Side-chain preferences of a minibinder against an ester cyclase

A tryptophan on a β-strand is the landmark of this site on the ester cyclase from Plantactinospora sp. KBS50. The site combines largely nonpolar strands with leucine-rich loops, helices and scattered charges. The binder is a helical minibinder of 90 residues. All structures and binding outcomes here are computed predictions, and none is measured.

Target sequence: MSLDATGVAVGGNRTGVELVRRIVRTVVNDGDLGAVPDLFAADYVLRKAGLSVPRGPEAIKMLVRQWRDAFPDYHVEIEAVIAAGDVVACRYVASGTHRGALLGVPPTDRAFTVRGTDVHRLADGLVAESWLADDLPRILTEVGFLTPSASSRWT

Starting binder: MARRRDDDDDDDDFDDDEDFDDDRQALRFLMEMLERNLKDSPEYNQLMDFLREDIDEGDELYERNPAIRRSERRLNRNMMRDLRERRRRR

Predicted complex (target, then binder):
């Protein structure tokens, strides 16, 4: 069993899977934002519901920085990486503890564990475009940010 | 014609509730990308099932606590403001 256990498809898909795994390890989990120019295209497009951000990798650096400031132990574990052609889909589990302010919301010291899905389009060995489908509503619920009241009348 | 259901109740501009439709459009684009590129992959159906489950769970959370949607919009606005301020510093 000397084979790579990545489950990589034929051709360029193996390179795309490795690129996405490297992004999760280095940029997301280690917070190494200096690696972003080596992994993302200069005209990178970030697509996330409710955000209109400029082209370029600064958007992903800012997103990661804000999340790690709020959740210093933020961690993503990949559950599946699926590639076809220049597209890579990544299903993951994300966890963290709300210990820093999250865009003006004070920390609650509560933890979350949620799942999400991201899709990336690759070009020239770099991530050119990403569609992020994180589970922000569940994160906010689990960290107690949106508790509706002190009353337990909801049941 | 002017039904009273929206104009006479509360005067909130309904823009907060309209953001829910934008979130579904973004997820629809994601699912179209998956279909266009991965529909022949053995894992396509499972990934689509995961996404449908995520959508259903989110809808249930929004129904139980409508303030979640408002907080998401606030966070997104603050993110865009922060990005604009950092560009100005450059």
């Amino acid at each position: 069993m000397s084979l790579d256990a990545t489950g990589v498809a034929v051709g360029g898909n193996r390179t795309g899977v490795e690129l996405v795994r490297r992004i999760v390890r280095t940029v997301v989990n280690d917070g190494d934002l200096g690696a972003v120019p080596d992994l993302f295209a200069a005209d990178y497009v970030l697509r996330k519901a409710g955000l209109s951000v400029p082209r370029g990798p600064e958007a992903i650096k800012m997103l990661v920085r804000q999340w790690r400031d709020a959740f210093p132990d933020y961690h993503v574990e990949i559950e599946a990486v699926i590639a076809a052609g220049d597209v890579v889909a990544c299903r993951y589990v994300a966890s963290g503890t709300h210990r820093g302010a999250l865009l003006g919301v004070p920390p609650t010291d509560r933890a979350f564990t949620v799942r999400g899905t991201d899709v990336h389009r690759l070009a020239d060995g770099l991530v050119a475009e990403s569609w992020l489908a994180d589970d922000l509503p569940r994160i906010l619920t689990e960290v107690g940010f949106l508790t509706p009241s002190a009353s337990s009348r909801w049941t | 014609m002017a039904r009273r259901r929206d104009d006479d109740d509360d005067d909130d501009d309904f823009d907060d509730d309209e953001d829910f439709d934008d979130d579904r459009q973004a997820l629809r684009f994601l699912m179209e990308m998956l279909e266009r590129n991965l529909k022949d992959s053995p894992e396509y159906n499972q990934l689509m099932d995961f996404l449908r489950e995520d959508i259903d769970e989110g809808d249930e959370l929004y129904e139980r606590n409508p303030a979640i949607r408002r907080s998401e919009r606030r966070l997104n606005r603050n993110m865009m403001r922060d990005l604009r301020e950092r560009r100005r510093r450059r």

Binder helices 2 and 3 cover the target's strands around Trp131, Val119 and Arg91, while helix 4 runs from target Pro137 past Leu103 to Met62. Each mutant is made from, and compared with, the reference: the best design so far, initially the starting binder. All mutations are in the binder.

Mutant 1. Per the model, Leu38Asn with Glu57Lys probably impairs recognition of the target severely. In the reference, binder loop residue Leu38 rests against target Ala84, and Glu57 of helix 3 lies near the like charge of target Asp135. Lysine should relieve that repulsion, whereas asparagine gives up nonpolar surface. The mutant cannot be placed reliably, so neither effect can be checked.

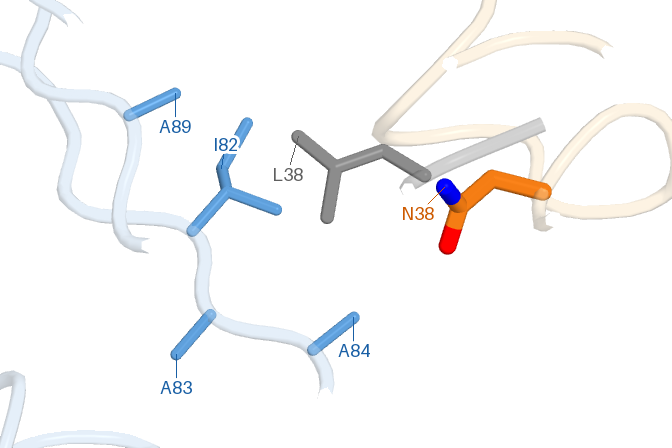
Leu38Asn overlaid on the reference pose, with the old side chain gray, the new one orange and target Ile82, Ala83, Ala84 and Ala89 blue. Dashes in these pictures mark polar contacts in a single prediction; the text counts only contacts that most of the models share.

Mutant 2. For predicted binding, Asp23Lys with Leu75Asn is very harmful. Asp23 of binder helix 2 only grazes target Ala49, but Leu75 of helix 4 sits among target Leu102, Leu103, Leu136 and Leu140. A polar amide would plausibly suit this leucine cluster poorly, although the mutant yields no dependable structure and the mutations are not separated.

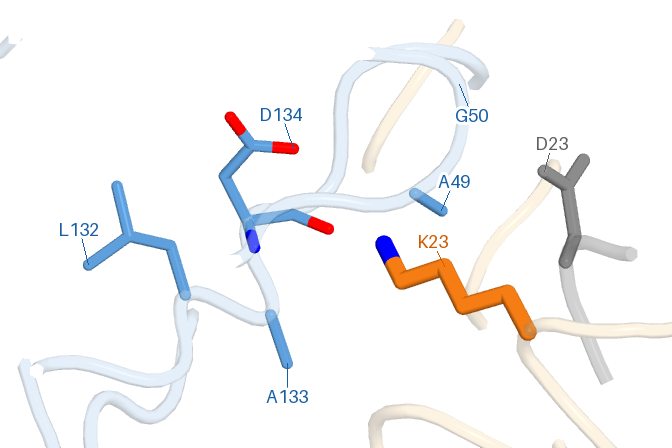
Asp23Lys overlaid on the reference pose, near target Ala49, Ala133 and Asp134.

Mutant 3. When it comes to Leu34His, Glu57Gly and Asn65Gln, modelled binding gets much worse. Binder Leu34, in helix 2, originally meets target Val119, Glu57 neighbours target Asp135, and loop residue Asn65 has no stable partner. No trustworthy arrangement emerges afterwards. Histidine may be too polar beside the valine, and glycine may loosen helix 3.

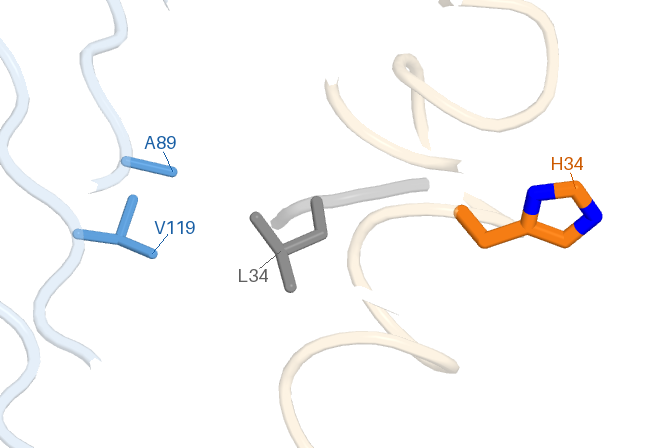
Leu34His superimposed on the reference pose, beside target Ala89 and Val119.

Mutant 4. The computed verdict on Leu51Tyr with Leu61Tyr is greatly reduced binding. Both leucines belong to binder helix 3, where Leu51 touches target Thr117 and Leu61 lies against target Pro137, Arg138 and Thr141. The larger rings may not fit one or both spaces, but the mutant's position is too uncertain to tell.

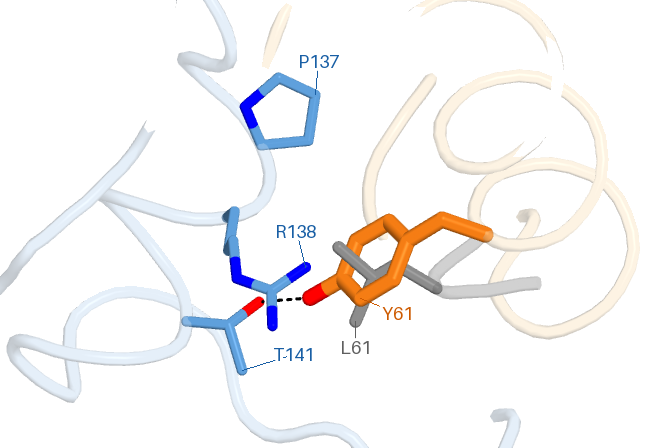
Leu61Tyr with target Pro137, Arg138 and Thr141.

Mutant 5. Per the model, Glu72Met with Arg86Leu probably impairs recognition. In binder helix 4, residue 72 moves from target Pro137 to Gly50 and Leu136, and residue 86 from target Met62 to Glu58, whose charge leucine cannot complement. The binder shifts, and its Ala26, Leu75 and Met80 lose target Ala49, Leu102 and Leu51, respectively. The added nonpolar surface apparently fails to repay this disturbance.

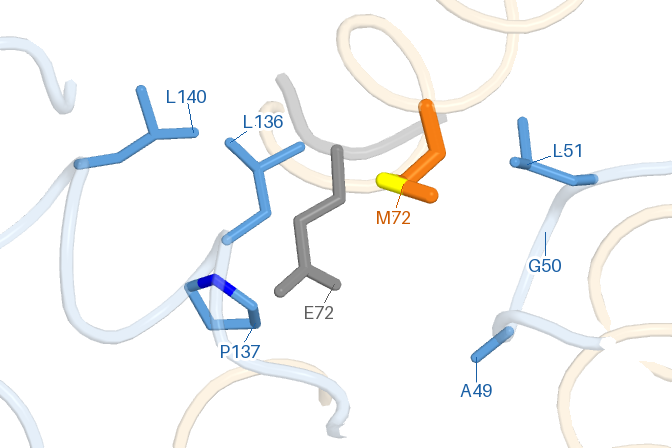
Glu72Met among target Gly50, Leu51, Leu136 and Pro137.

Mutant 6. For expected binding, the combination of Leu27Tyr, Glu43Val and Leu61Asp is harmful. Binder residue 27 in helix 2 keeps target Ala133, and loop residue 43 keeps target Ile82, but Asp61 lets go of target Pro137, Arg138 and Thr141. The binder repositions, gaining hydrogen bonds elsewhere while losing other packing. Replacing Leu61 with a short, charged side chain is a likely cost, though not an isolated one.

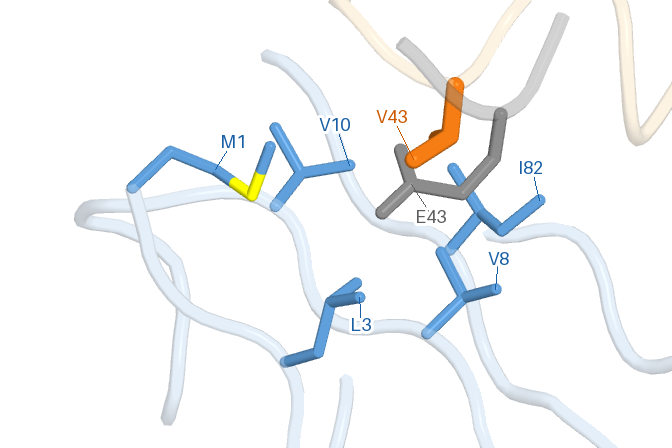
Glu43Val with target Val8, Val10 and Ile82.

Mutant 7. With Asp54Leu and Glu57Asp, both in binder helix 3, predicted binding gets far worse. Asp54 forms a salt bridge to target Arg91 in the reference, which leucine cannot do, while aspartate at 57 retains the negative charge that lay near target Asp135. Losing the salt bridge is the simplest explanation, but there is no reliable complex to confirm it.

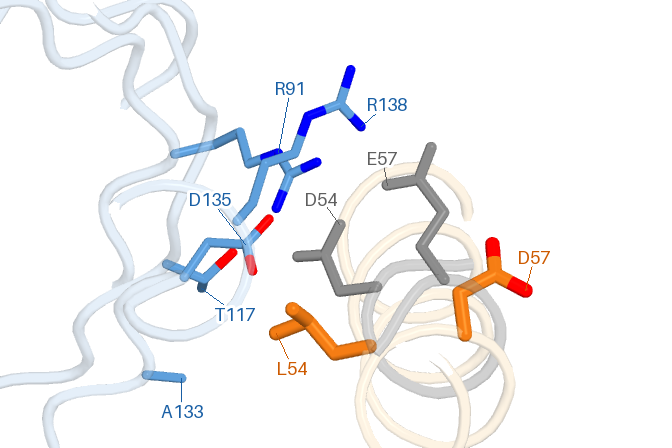
Asp54Leu and Glu57Asp overlaid on the reference pose, near target Arg91, Asp135 and Arg138.

Mutant 8. The modelled verdict on Ile68Leu with Leu75Phe is greatly improved binding. In binder helix 4, Phe75 keeps the target's leucine cluster and also reaches Phe145. Leu68 retains target Pro137 and adds Leu146, and further along, binder Leu83 gains target Leu63. The aromatic ring plausibly fills the nonpolar pocket more completely, although the credit belongs to the pair. Both mutations are carried into a new reference.

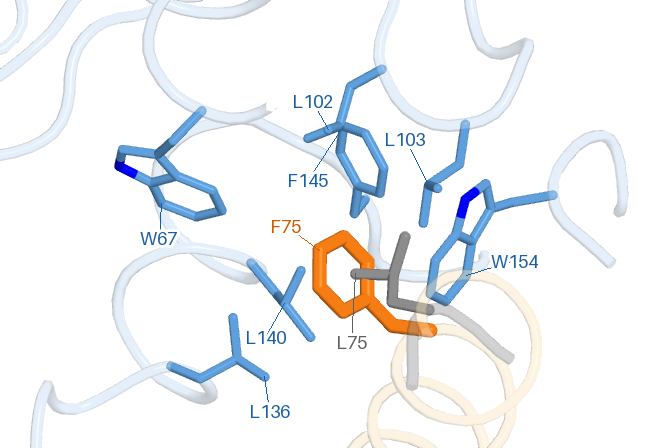
Leu75Phe among target Leu102, Leu103, Leu136, Leu140 and Phe145.

Mutant 9. Per the model, Phe29Arg, Leu61Ala and Arg90Glu together probably impair recognition severely. Binder residue 29, in helix 2, loses target Trp131. Ala61 merely brushes target Pro137, where leucine engaged both Pro137 and Arg138, and terminal residue 90 has no lasting contact in either form. The binder shifts, and its Met33 also leaves Trp131. Lost nonpolar bulk at 29 and 61 is the likely cause.

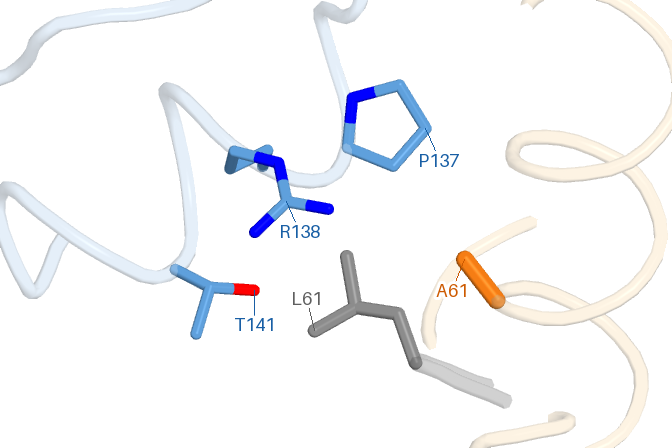
Leu61Ala beside target Pro137, Arg138 and Thr141.

Mutant 10. For predicted binding, Leu83Phe with Arg87Trp is beneficial. Near the end of binder helix 4, Phe83 holds target Met62 and Leu63 and adds Val53, Pro54 and Ala59. Trp87 extends from target Pro54 to Glu58, Ala59 and Met62. One helical turn apart, the rings appear to cover this mostly nonpolar junction of loop and helix more fully. This mutant becomes the reference.

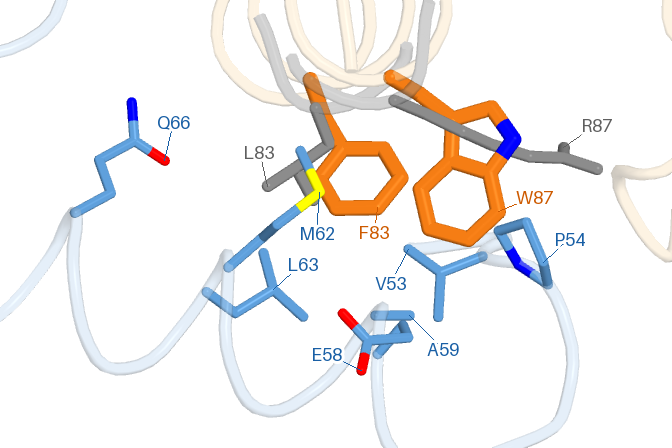
Leu83Phe and Arg87Trp with target Val53, Pro54, Glu58, Ala59, Met62 and Leu63.

Mutant 11. When it comes to Phe50Trp with Asn78Arg, computed binding gets worse. Trp50, in binder helix 3, adds target Ala80 and Ile82 to the existing Arg91 contact. Arg78, in helix 4, leans on target Trp154 and hydrogen-bonds to its backbone, where asparagine hardly reached. These local gains do not explain the result. Losses elsewhere may matter, as binder Phe20, Leu38 and Leu47 part from target Trp131, Ile82 and Arg91, respectively.

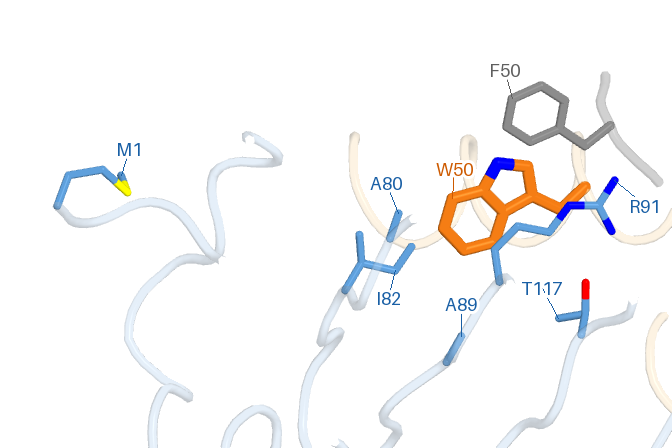
Phe50Trp near target Ala80, Ile82 and Arg91.

Mutant 12. The predicted verdict on Asp23Pro with Phe50Trp is essentially unchanged binding. Binder residue 23 escapes the like charges of target Asp134 and Asp135 and exchanges Pro137 for Ala49, while Trp50 keeps target Arg91 and adds Ala80. Relief of repulsion may be offset by proline's poor fit to a helix, or both mutations may be nearly neutral. Neither is retained.

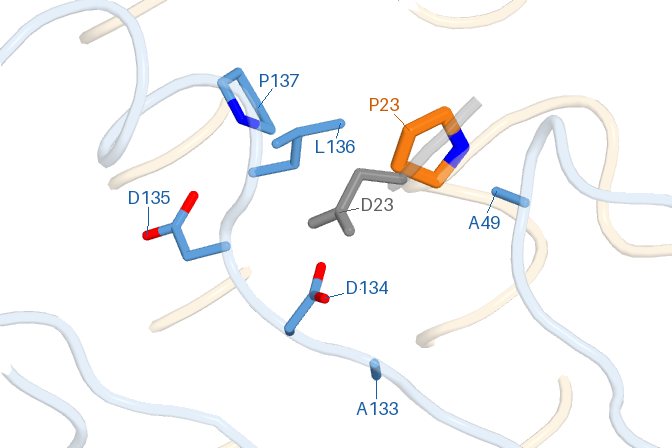
Asp23Pro with target Ala49, Asp134, Asp135 and Pro137.

Mutant 13. Per the model, Asp23Pro with Tyr62His probably weakens recognition. Binder Pro23 now only skims target Ala49, and binder Phe20 loses target Trp131. His62, in helix 3, meets target Pro137 as tyrosine did. Comparison with mutant 12 casts suspicion on the smaller, more polar histidine ring, but that mutant also carries Phe50Trp, so the inference is tentative.

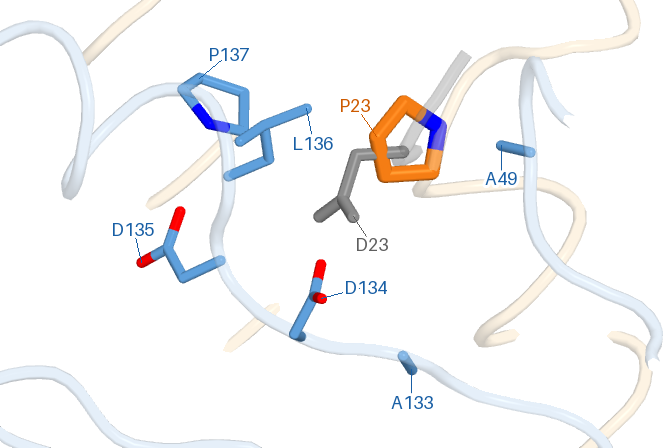
Asp23Pro near target Ala49, Ala133, Asp135 and Pro137.

Mutant 14. For modelled binding, the combination of Asp17Leu, Phe29His and Arg90Tyr is harmful. Binder loop residue 17, previously unengaged, just reaches target Arg47. Tyr90 hydrogen-bonds to target Glu58 and settles against Met62, which arginine only grazed. However, binder residues 29 and 20 both lose target Trp131, and binder Leu38 and Leu47 lose target Ile82. Uncovering the strands may outweigh the gain at the terminus.

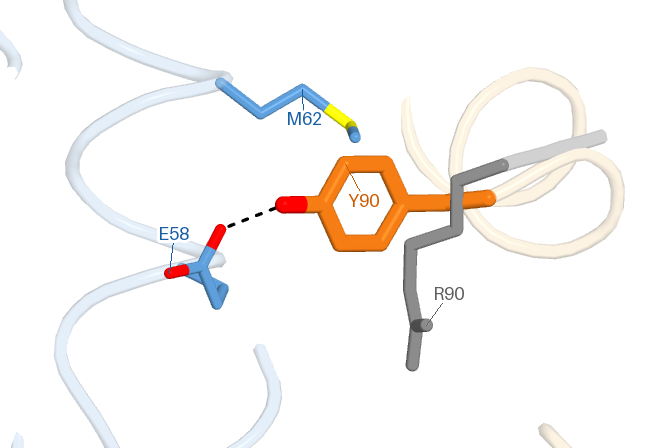
Arg90Tyr beside target Glu58 and Met62.

Mutant 15. With Asp23Gln, Leu47Met and Leu68Val, expected binding gets better. Binder Gln23 removes a negative charge near target Asp134 and Asp135 and lies along Ala133, Asp135 and Pro137. Met47, in helix 3, adds target Ala89 to Ile82 and Arg91, while Val68 preserves target Pro137 and Leu146. A neutral, helix-compatible residue by the acidic loop and a flexible one on the strands are both plausible contributors. All three mutations enter the reference.

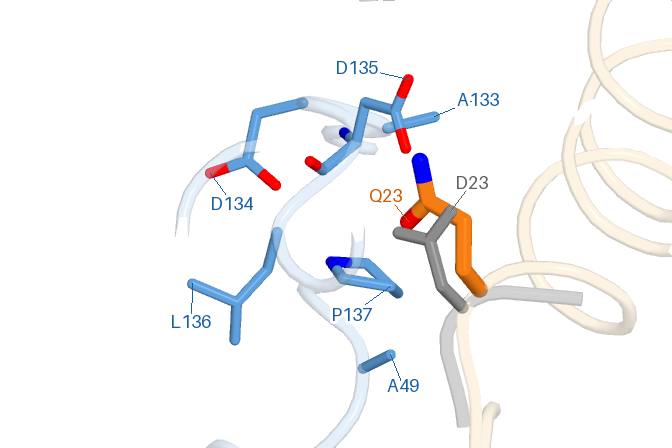
Asp23Gln among target Ala133, Asp134, Asp135 and Pro137.

Mutant 16. The computed verdict on Glu72Asn with Asn78Arg is reduced binding. Binder residue 72 stays on target Pro137, while Arg78 firms up marginal contacts with target Leu103 and Trp154 and hydrogen-bonds to the Leu103 backbone. Elsewhere, binder Gln23 loses target Ala133 and Pro137, and binder Glu57 trades its backbone hydrogen bond with target Arg138 for a salt bridge. The contacts give no clear cause, though asparagine at 72 may destabilize helix 4.

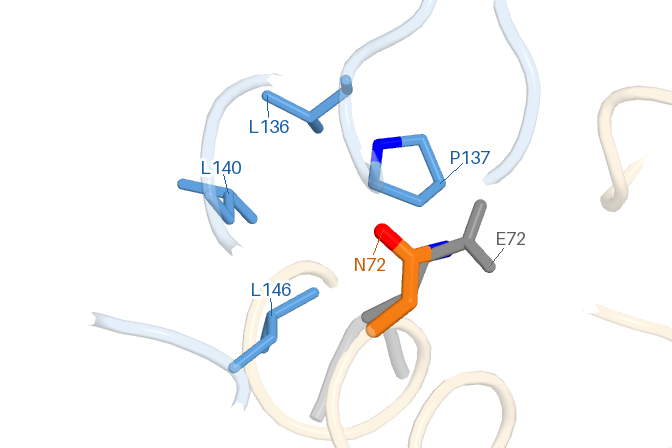
Glu72Asn with target Leu136, Pro137, Leu140 and Leu146.

The best design overall is mutant 15, which is predicted to bind far better than the starting binder and has a confidently modelled interface. It differs from the start by Asp23Gln, Leu47Met, Ile68Val, Leu75Phe, Leu83Phe and Arg87Trp.

Final binder: MARRRDDDDDDDDFDDDEDFDDQRQALRFLMEMLERNLKDSPEYNQMMDFLREDIDEGDELYERNPAVRRSERRFNRNMMRDFRERWRRR

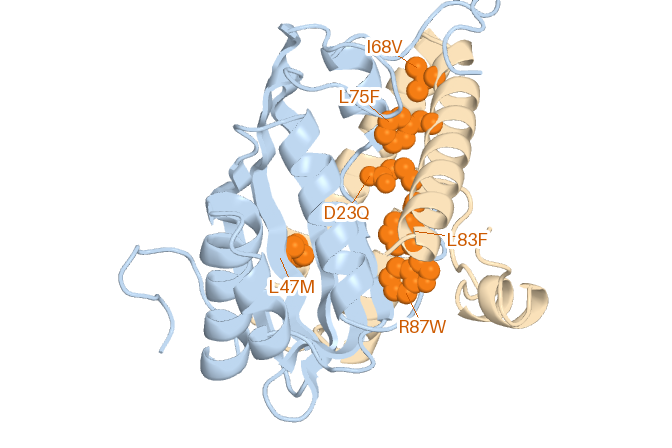
The final complex, with the target pale blue, the binder pale orange and side chains that differ from the start as orange spheres.

Against this target, the predictions favor aromatic side chains along the contact face of binder helix 4: phenylalanine at 75 in the target's leucine cluster, with phenylalanine at 83 and tryptophan at 87 over target Pro54, Ala59 and Met62. They favor aliphatic residues around target Pro137, namely leucine at binder 61 and leucine or valine at 68. Across the strands, the preferred binder keeps Phe20 and Phe29 on target Trp131, Leu38 and Met47 on target Ile82, and Asp54 paired with target Arg91, with neutral Gln23 beside the target's acidic loop.

The predictions disfavor designs with polar residues at binder positions 29, 34, 38 or 75, with tyrosine, aspartate or alanine at 61, or without Asp54. Designs that replace Glu72 or introduce Arg78 also fare worse. Because mutations always come in groups, each positional preference is an inference. Overall, extra bulk is favored where it extends an existing nonpolar contact while the binder keeps its position and its cover of the strands.